The target is a DinB family protein from Acidobacteriota, or possibly one domain of it. The site in question combines helical surface with neighbouring loops.

Target sequence: MLALLQDLVQHKAYANAALLRAIREHEAAAQDDELRQLLHHIILANRFWLMLTLGRPFAREEEARIPESLAGIAARYRETHAQELEWISQAQESDLARMLETPFIPGRSFSVAQALMQVCLHSQGHRAQCASRLRLLGGTPPATDFILWLMERPLADWS

The starting design was a 65-residue minibinder: MRTTEELKALVSPRLLRFLAEVARANPELDEADLAFLFDLFSSETGEEPREIGREVGRAVRRAAQ

Predicted structure:
């Protein structure tokens, strides 16, 4: 379980970085408010599940503020993914079984493994929405299929 | 502002039902809290996800009052 989740989390970082680069490289997309909102929506969920996994507070009102620039959003992605990757690189299988609770989902608990799976699936769905919007605006979505990523396991490129 | 029926055409009825139950069980959660929960679970929001999330949060909060 751990090795697969490590791959999924690494791929998520790679795919998000590739998407952000493709959006930045197409001016109409880089200035598009709907893409900015979708990109923030992805990272908001990423940060929620990560903070819950780390046992850190999640300040919903502060987290809900959308950075005014794509560069600000990209910085938040880079920071968040770096923290998540650092954590999972040190994790053991028993850490994945730990149960999480939050007042936002009362009466329910989820394992760390389930939370990581949720954030990967949620991110993939919204990345597809961003890719469709990018294509509509005349840009070229990146190739981020997980099986293609597995060929070389390229690192996320935030440059 | 969309009605609950109009929102059902844009978002999962299962998610709306879950959020309505959360709102009823937790009167301290405001509209913004419920909009945030929508964001956490929805992978299909379409365009203007903030606007739809706010409308969902408002609709489920009002229905629980």
């Amino acid at each position: 379980m751990l090795a697969l989740l490590q791959d999924l989390v690494q791929h998520k970082a790679y795919a998000n970085a590739a998407l952000l680069r493709a959006i930045r490289e197409h001016e109409a997309a880089a200035q598009d408010d709907e893409l900015r909102q979708l990109l923030h929506h992805i990272i908001l969920a990423n940060r929620f599940w990560l903070m819950l996994t780390l046992g850190r507070p999640f300040a919903r009102e502060e987290e809900a503020r959308i950075p005014e620039s794509l560069a600000g959003i990209a910085a938040r992605y880079r920071e968040t993914h770096a923290q998540e990757l650092e954590w999972i690189s040190q994790a053991q299988e028993s850490d994945l079984a730990r149960m999480l609770e939050t007042p936002f989902i009362p009466g329910r608990s989820f394992s760390v493994a389930q939370a990581l799976m949720q954030v990967c699936l949620h991110s993939q769905g919204h990345r597809a929405q961003c890719a469709s919007r990018l294509r509509l605006l005349g840009g070229t979505p990146p190739a981020t299929d997980f099986i293609l990523w597995l060929m070389e396991r390229p690192l996320a490129d935030w440059s | 502002m969309r009605t609950t029926e109009e929102l059902k055409a844009l978002v999962s009825p299962r998610l709306l039902r879950f959020l309505a139950e959360v709102a009823r069980a937790n009167p301290e959660l405001d509209e913004a809290d419920l909009a945030f929960l929508f964001d956490l679970f929805s992978s299909e929001t379409g365009e203007e996800p903030r606007e739809i999330g706010r409308e969902v949060g408002r609709a489920v909060r009002r229905a629980a009052q």

All structures and binding effects here are model predictions, not experimental findings. The starting design could not be placed on the target with confidence. Each round edited the working design, meaning the best so far, and was compared with it.

In round 1, K8A/V22S was predicted to make a far better binder, and it became the working design. Binder Ser22, in helix 2, hydrogen-bonded to the backbone of target Phe104 and rested against Pro106, while Ala8 in helix 1 made no lasting contact. A small hydroxyl side chain plausibly suits an exposed loop backbone better than valine, though the edits were not tested separately.

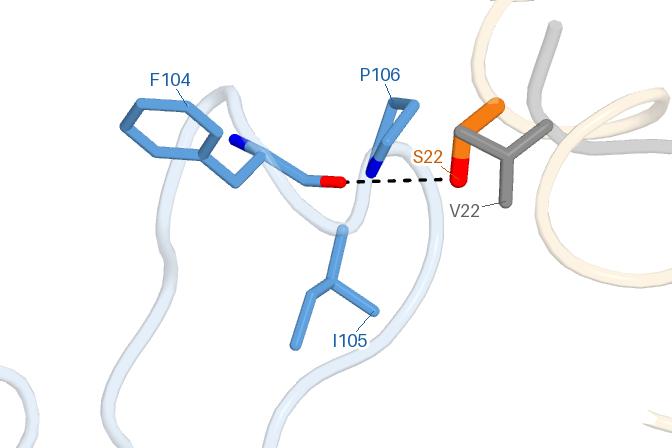
V22S beside target Phe104, Ile105 and Pro106, with the old side chain gray, the new one orange and target residues blue. These views use one predicted model apiece and draw its polar contacts as dashes; a bond that most other predictions lack is treated as absent in the text.

Round 2, L29A/L37W, was strongly detrimental to predicted binding and was dropped. Both binder leucines, one in a loop and one in helix 3, had leaned on target Phe104. Trp37 still did, but Ala29 lost touch. Contacts shifted elsewhere too, with binder Phe36 leaving target Phe48 for Ala64, suggesting that reshaping the pocket around Phe104 moved the binder.

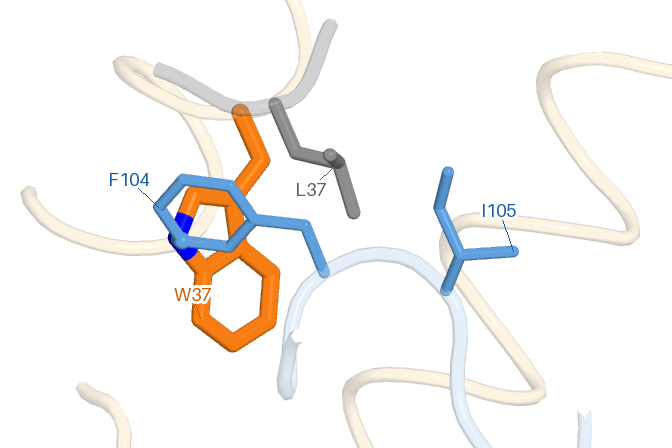
L37W near target Phe104 and Ile105.

The modelled consequence of round 3, S22Y/D33Q/F36V, was much weaker binding, with no reliable placement. In binder helix 3, Asp33 had formed a salt bridge with target Arg60, and Phe36 had nestled among target Leu44, Phe48, Phe58, Arg60 and Phe104. Losing the charge, losing the ring or crowding position 22 could each have contributed.

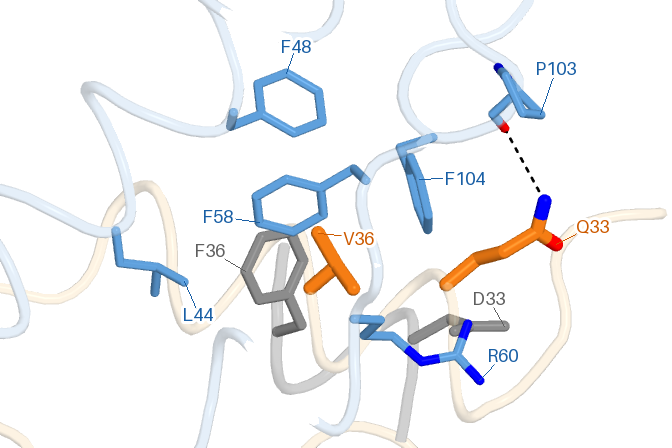
F36V and D33Q with target Phe48, Phe58, Arg60 and Phe104.

In round 4, S22V/T45A rendered the binder far less sticky in the prediction, again without a dependable pose. Valine removed the hydroxyl at binder position 22, and alanine shortened a loop residue that had lain against target Leu38 and His41. Two separate footholds may have weakened together.

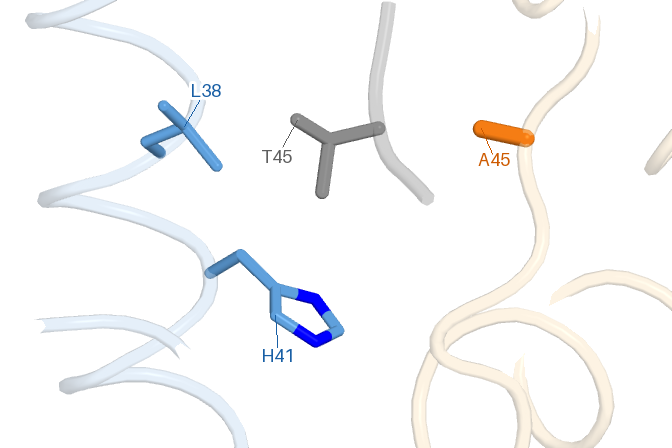
T45A near target Leu38 and His41, with the variant laid onto the earlier design's pose.

With round 5's N26W/A32W, the model appeared far worse at binding and had no convincing placement. Binder loop residue Asn26 had hydrogen-bonded to the backbone of target Pro103 and contacted Pro106, whereas Ala32 in helix 3 only grazed target Arg60. The tryptophans may have been too bulky, and Asn26's amide was gone.

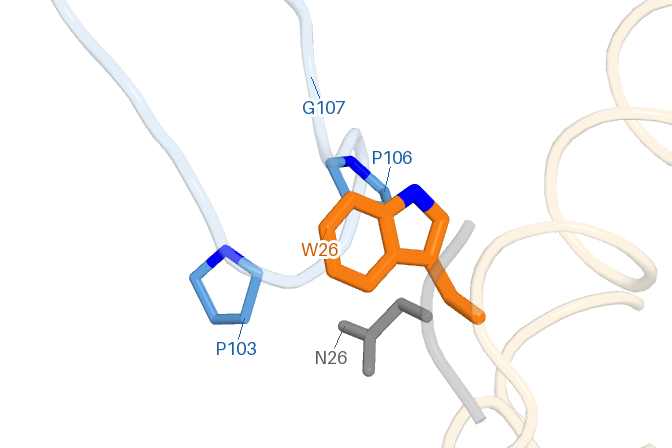
N26W beside target Pro103, Pro106 and Gly107.

Introducing L29Y/D39E in round 6 sharply lowered predicted affinity and left the pose uncertain. Binder Leu29 had sat against target Phe104, where a rigid, polar-tipped tyrosine may fit poorly. Binder Asp39 in helix 3 had only brushed target His41, but lengthening it could also have mattered.

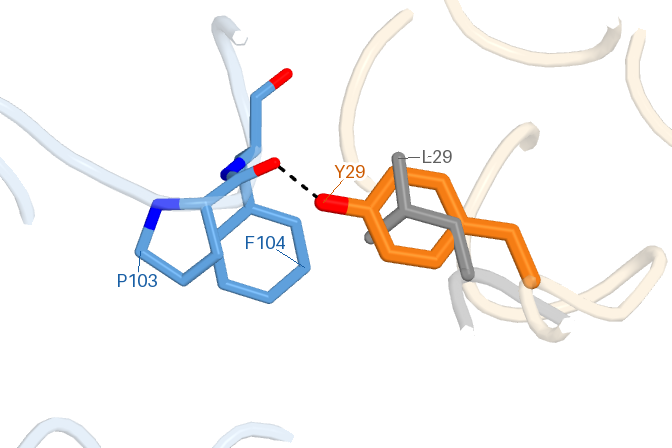
L29Y near target Pro103 and Phe104.

Round 7, S22V/L29Q/D39N, was predicted to give a far poorer binder. Binder Gln29 hydrogen-bonded to the backbone of target Phe104, and Asn39 made backbone hydrogen bonds with target His41 and His122. However, Val22 only skimmed the target loop, and binder Asn26 lost its bond to Pro103. The new polar contacts apparently did not compensate for a looser fit on that loop.

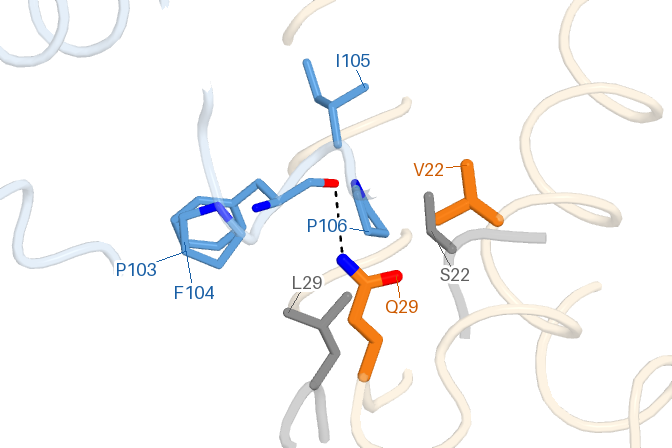
S22V and L29Q along target Pro103 to Pro106.

Round 8's S22F/L29I was highly detrimental to computed binding, with no trustworthy pose. Phenylalanine put a large ring where binder Ser22 had reached the target backbone, and isoleucine changed the branching of the side chain facing target Phe104. Either may have spoiled a close fit.

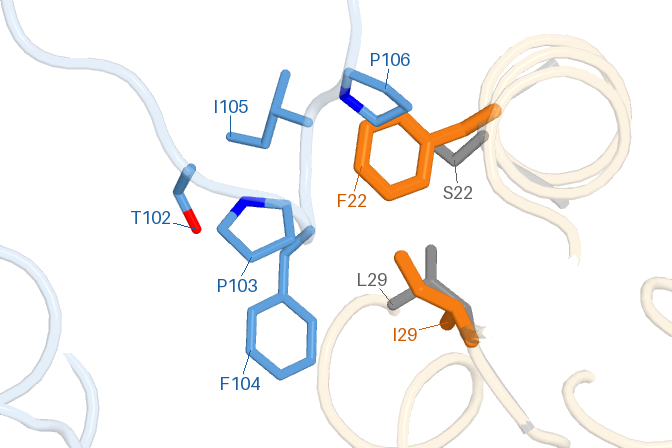
S22F and L29I along target Thr102 to Pro106, with the variant laid onto the earlier design's pose.

In round 9, the predicted consequence of S22L/F36Y was greatly weakened binding and no settled placement. Leucine could not make binder Ser22's hydrogen bond, and tyrosine added a hydroxyl at binder position 36, facing a largely greasy target patch. With both changed, this does not show that tyrosine alone is unacceptable.

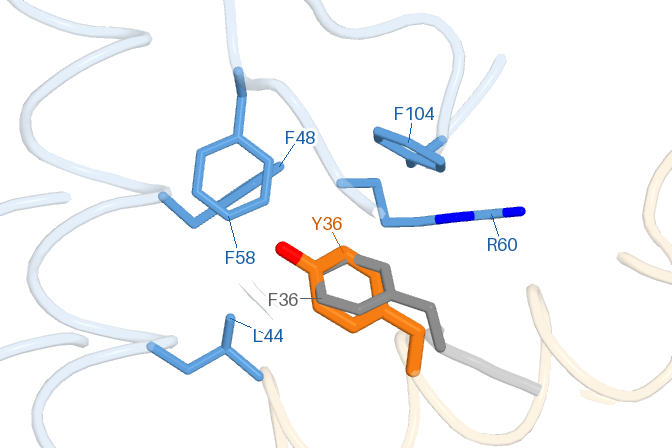
F36Y among target Leu44, Phe48, Phe58, Arg60 and Phe104.

Round 10, A20Q/T45V, made the binder stickier in the model, and both edits were carried forward. Binder position 20 in helix 2 had no stable target contact before or after. Val45 kept threonine's contacts with target Leu38 and His41 and added Gln37. Swapping a hydroxyl for a methyl preserves the shape and probably suits the neighbouring leucine.

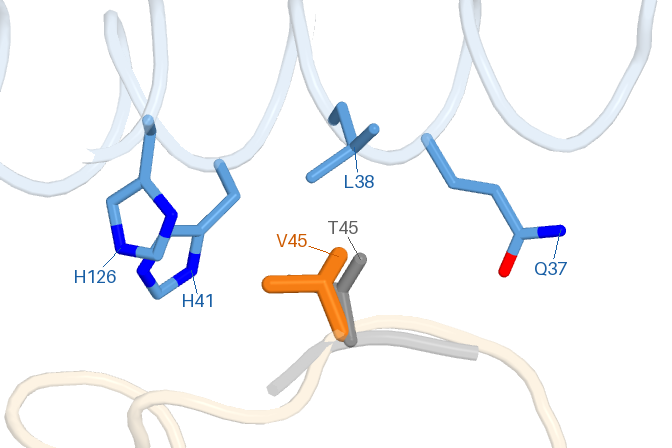
T45V with target Gln37, Leu38, His41 and His126.

After round 11's N26S/L29I, the model appeared worse at binding, so the working design stayed. Binder Ser26 still met target Pro106 but lacked the backbone bond to Pro103, perhaps being too short. Ile29 left target Phe104 and only glanced off those prolines. Even these conservative swaps seemed to loosen the grip.

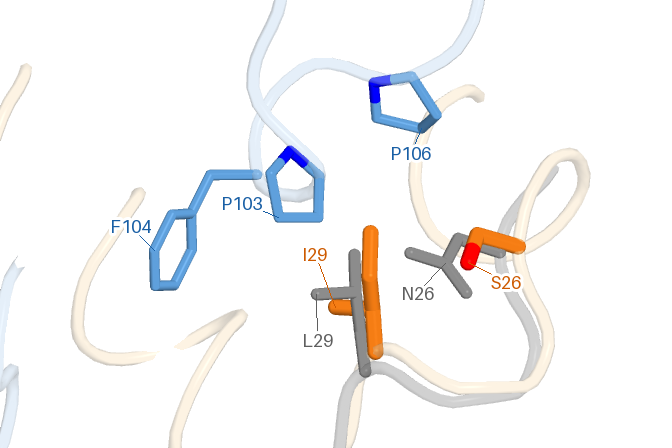
N26S and L29I near target Pro103, Phe104 and Pro106.

Introducing T4V/A25L/S43D in round 12 raised predicted affinity, and this became the working design. Binder Leu25 in helix 2 met target Pro106 as alanine had, presumably with more nonpolar surface. Val4 in helix 1 had no steady contact, and loop residue Asp43 traded a backbone hydrogen bond with target Gln129 for faint contact with it and His126. Binder Asp30 also gained a salt bridge to target Arg60. No single edit can be credited.

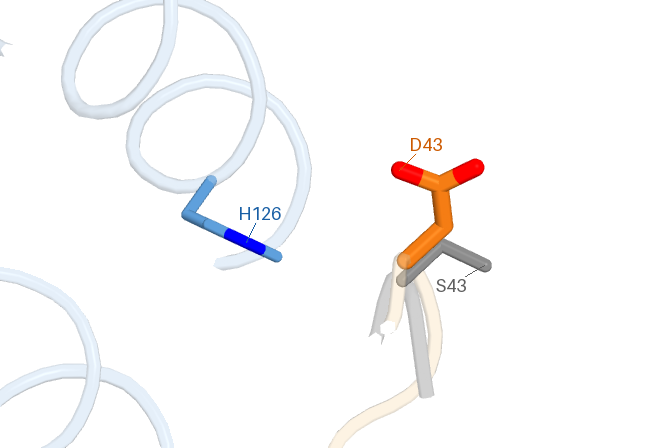
S43D near target His126.

Round 13, F36E/L40T, was predicted to leave a much poorer binder with no credible pose. Binder Leu40 in helix 3 had covered target Ala45 and Phe48, next to the patch occupied by Phe36. A charge and a small polar side chain are likely poor partners for this hydrophobic surface.

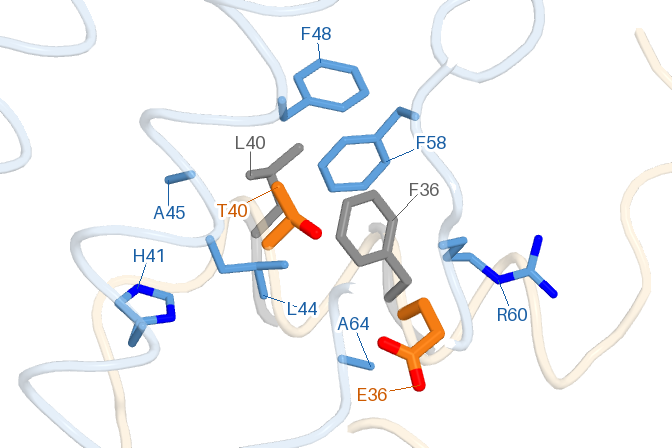
F36E and L40T with target Leu44, Ala45, Phe48, Phe58 and Arg60.

Round 14's R14V/F38H was roughly neutral for predicted binding and was not kept. Neither binder position, in helices 2 and 3 respectively, consistently touched the target before or after. The salt bridge from binder Asp30 to target Arg60 disappeared, which suggests it mattered little.

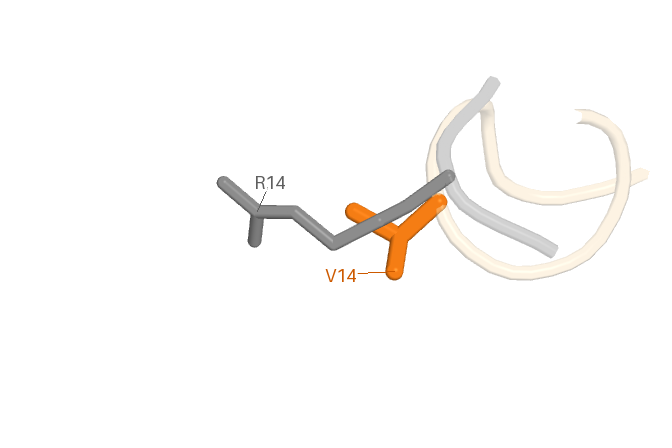
R14V, with no target residue close enough to be drawn.

The computed consequence of round 15, L25A/S42A/V45M, was weaker binding, and it was set aside. Binder Ala25 still reached target Pro106, and loop position 42 remained marginal to target His41 and His126. Met45 kept target Leu38 and His41 but lost Gln37. A smaller residue at 25 and a longer, floppier one at 45 may both have fitted less snugly.

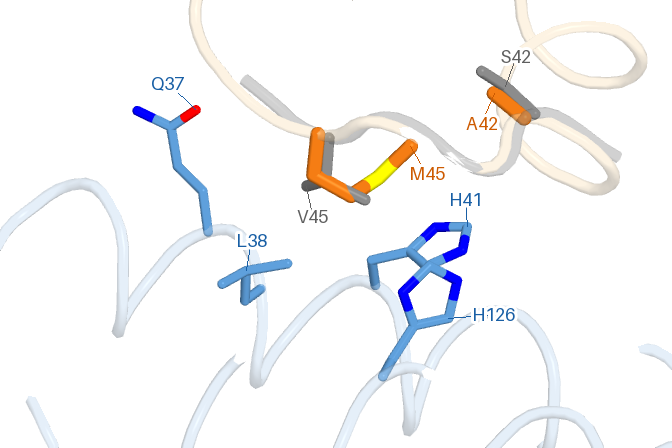
V45M and S42A near target Gln37, Leu38, His41 and His126.

In round 16, F36V/R50S made the binder far less sticky in the prediction. Binder Val36 retained only target Arg60, losing Leu44 and the phenylalanines, and Ser50 in helix 4 lost arginine's hydrogen bond to target Gln37. Binder Glu21's salt bridge to target Arg108 also went. Binder Leu40 picked up target Leu44, but that apparently could not replace the longer side chains.

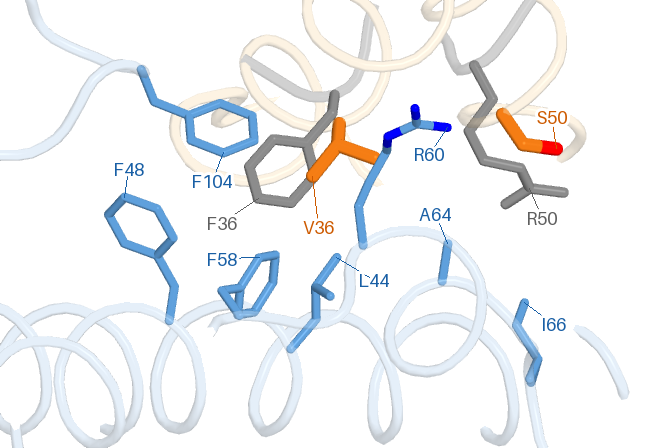
F36V and R50S with target Leu44, Phe48, Phe58, Arg60 and Phe104.

The best design overall came from round 12 and carried T4V/K8A/A20Q/V22S/A25L/S43D/T45V. It had a confidently modelled interface and was predicted to bind far better than the start.

Final sequence: MRTVEELAALVSPRLLRFLQESARLNPELDEADLAFLFDLFSDEVGEEPREIGREVGRAVRRAAQ

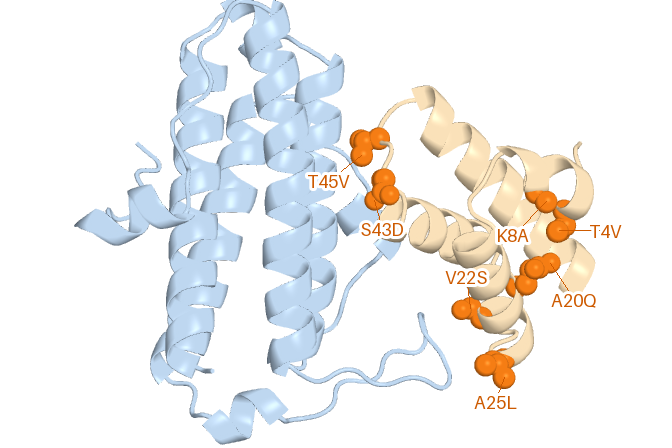
The final complex, with the target pale blue, the binder pale orange and side chains that differ from the start as orange spheres.

The predictions favor a hydrophobic centre, with binder Phe36 and Leu40 covering the target patch around Phe48. On the target's Pro103 to Pro106 loop, they favor binder Leu29 and Leu37 against Phe104, Phe18 and Phe41 against Ile105, and Leu25 against Pro106. Small polar residues belong beside that loop: Asn26 for the Pro103 backbone, and Ser22, which still touched Pro106 in the final model although its earlier hydrogen bond was not evident.

At the edges, the models favor compact binder Val45 against target Leu38 and His41, Arg50 toward target Gln37, and acidic Asp33 and Glu21 opposite target Arg60 and Arg108. They argue against larger or hydrophobic residues at binder position 22, replacing Asn26 or Leu29, and making positions 36 or 40 smaller or more polar. Since every round combined edits, these preferences are inferences from the overall pattern.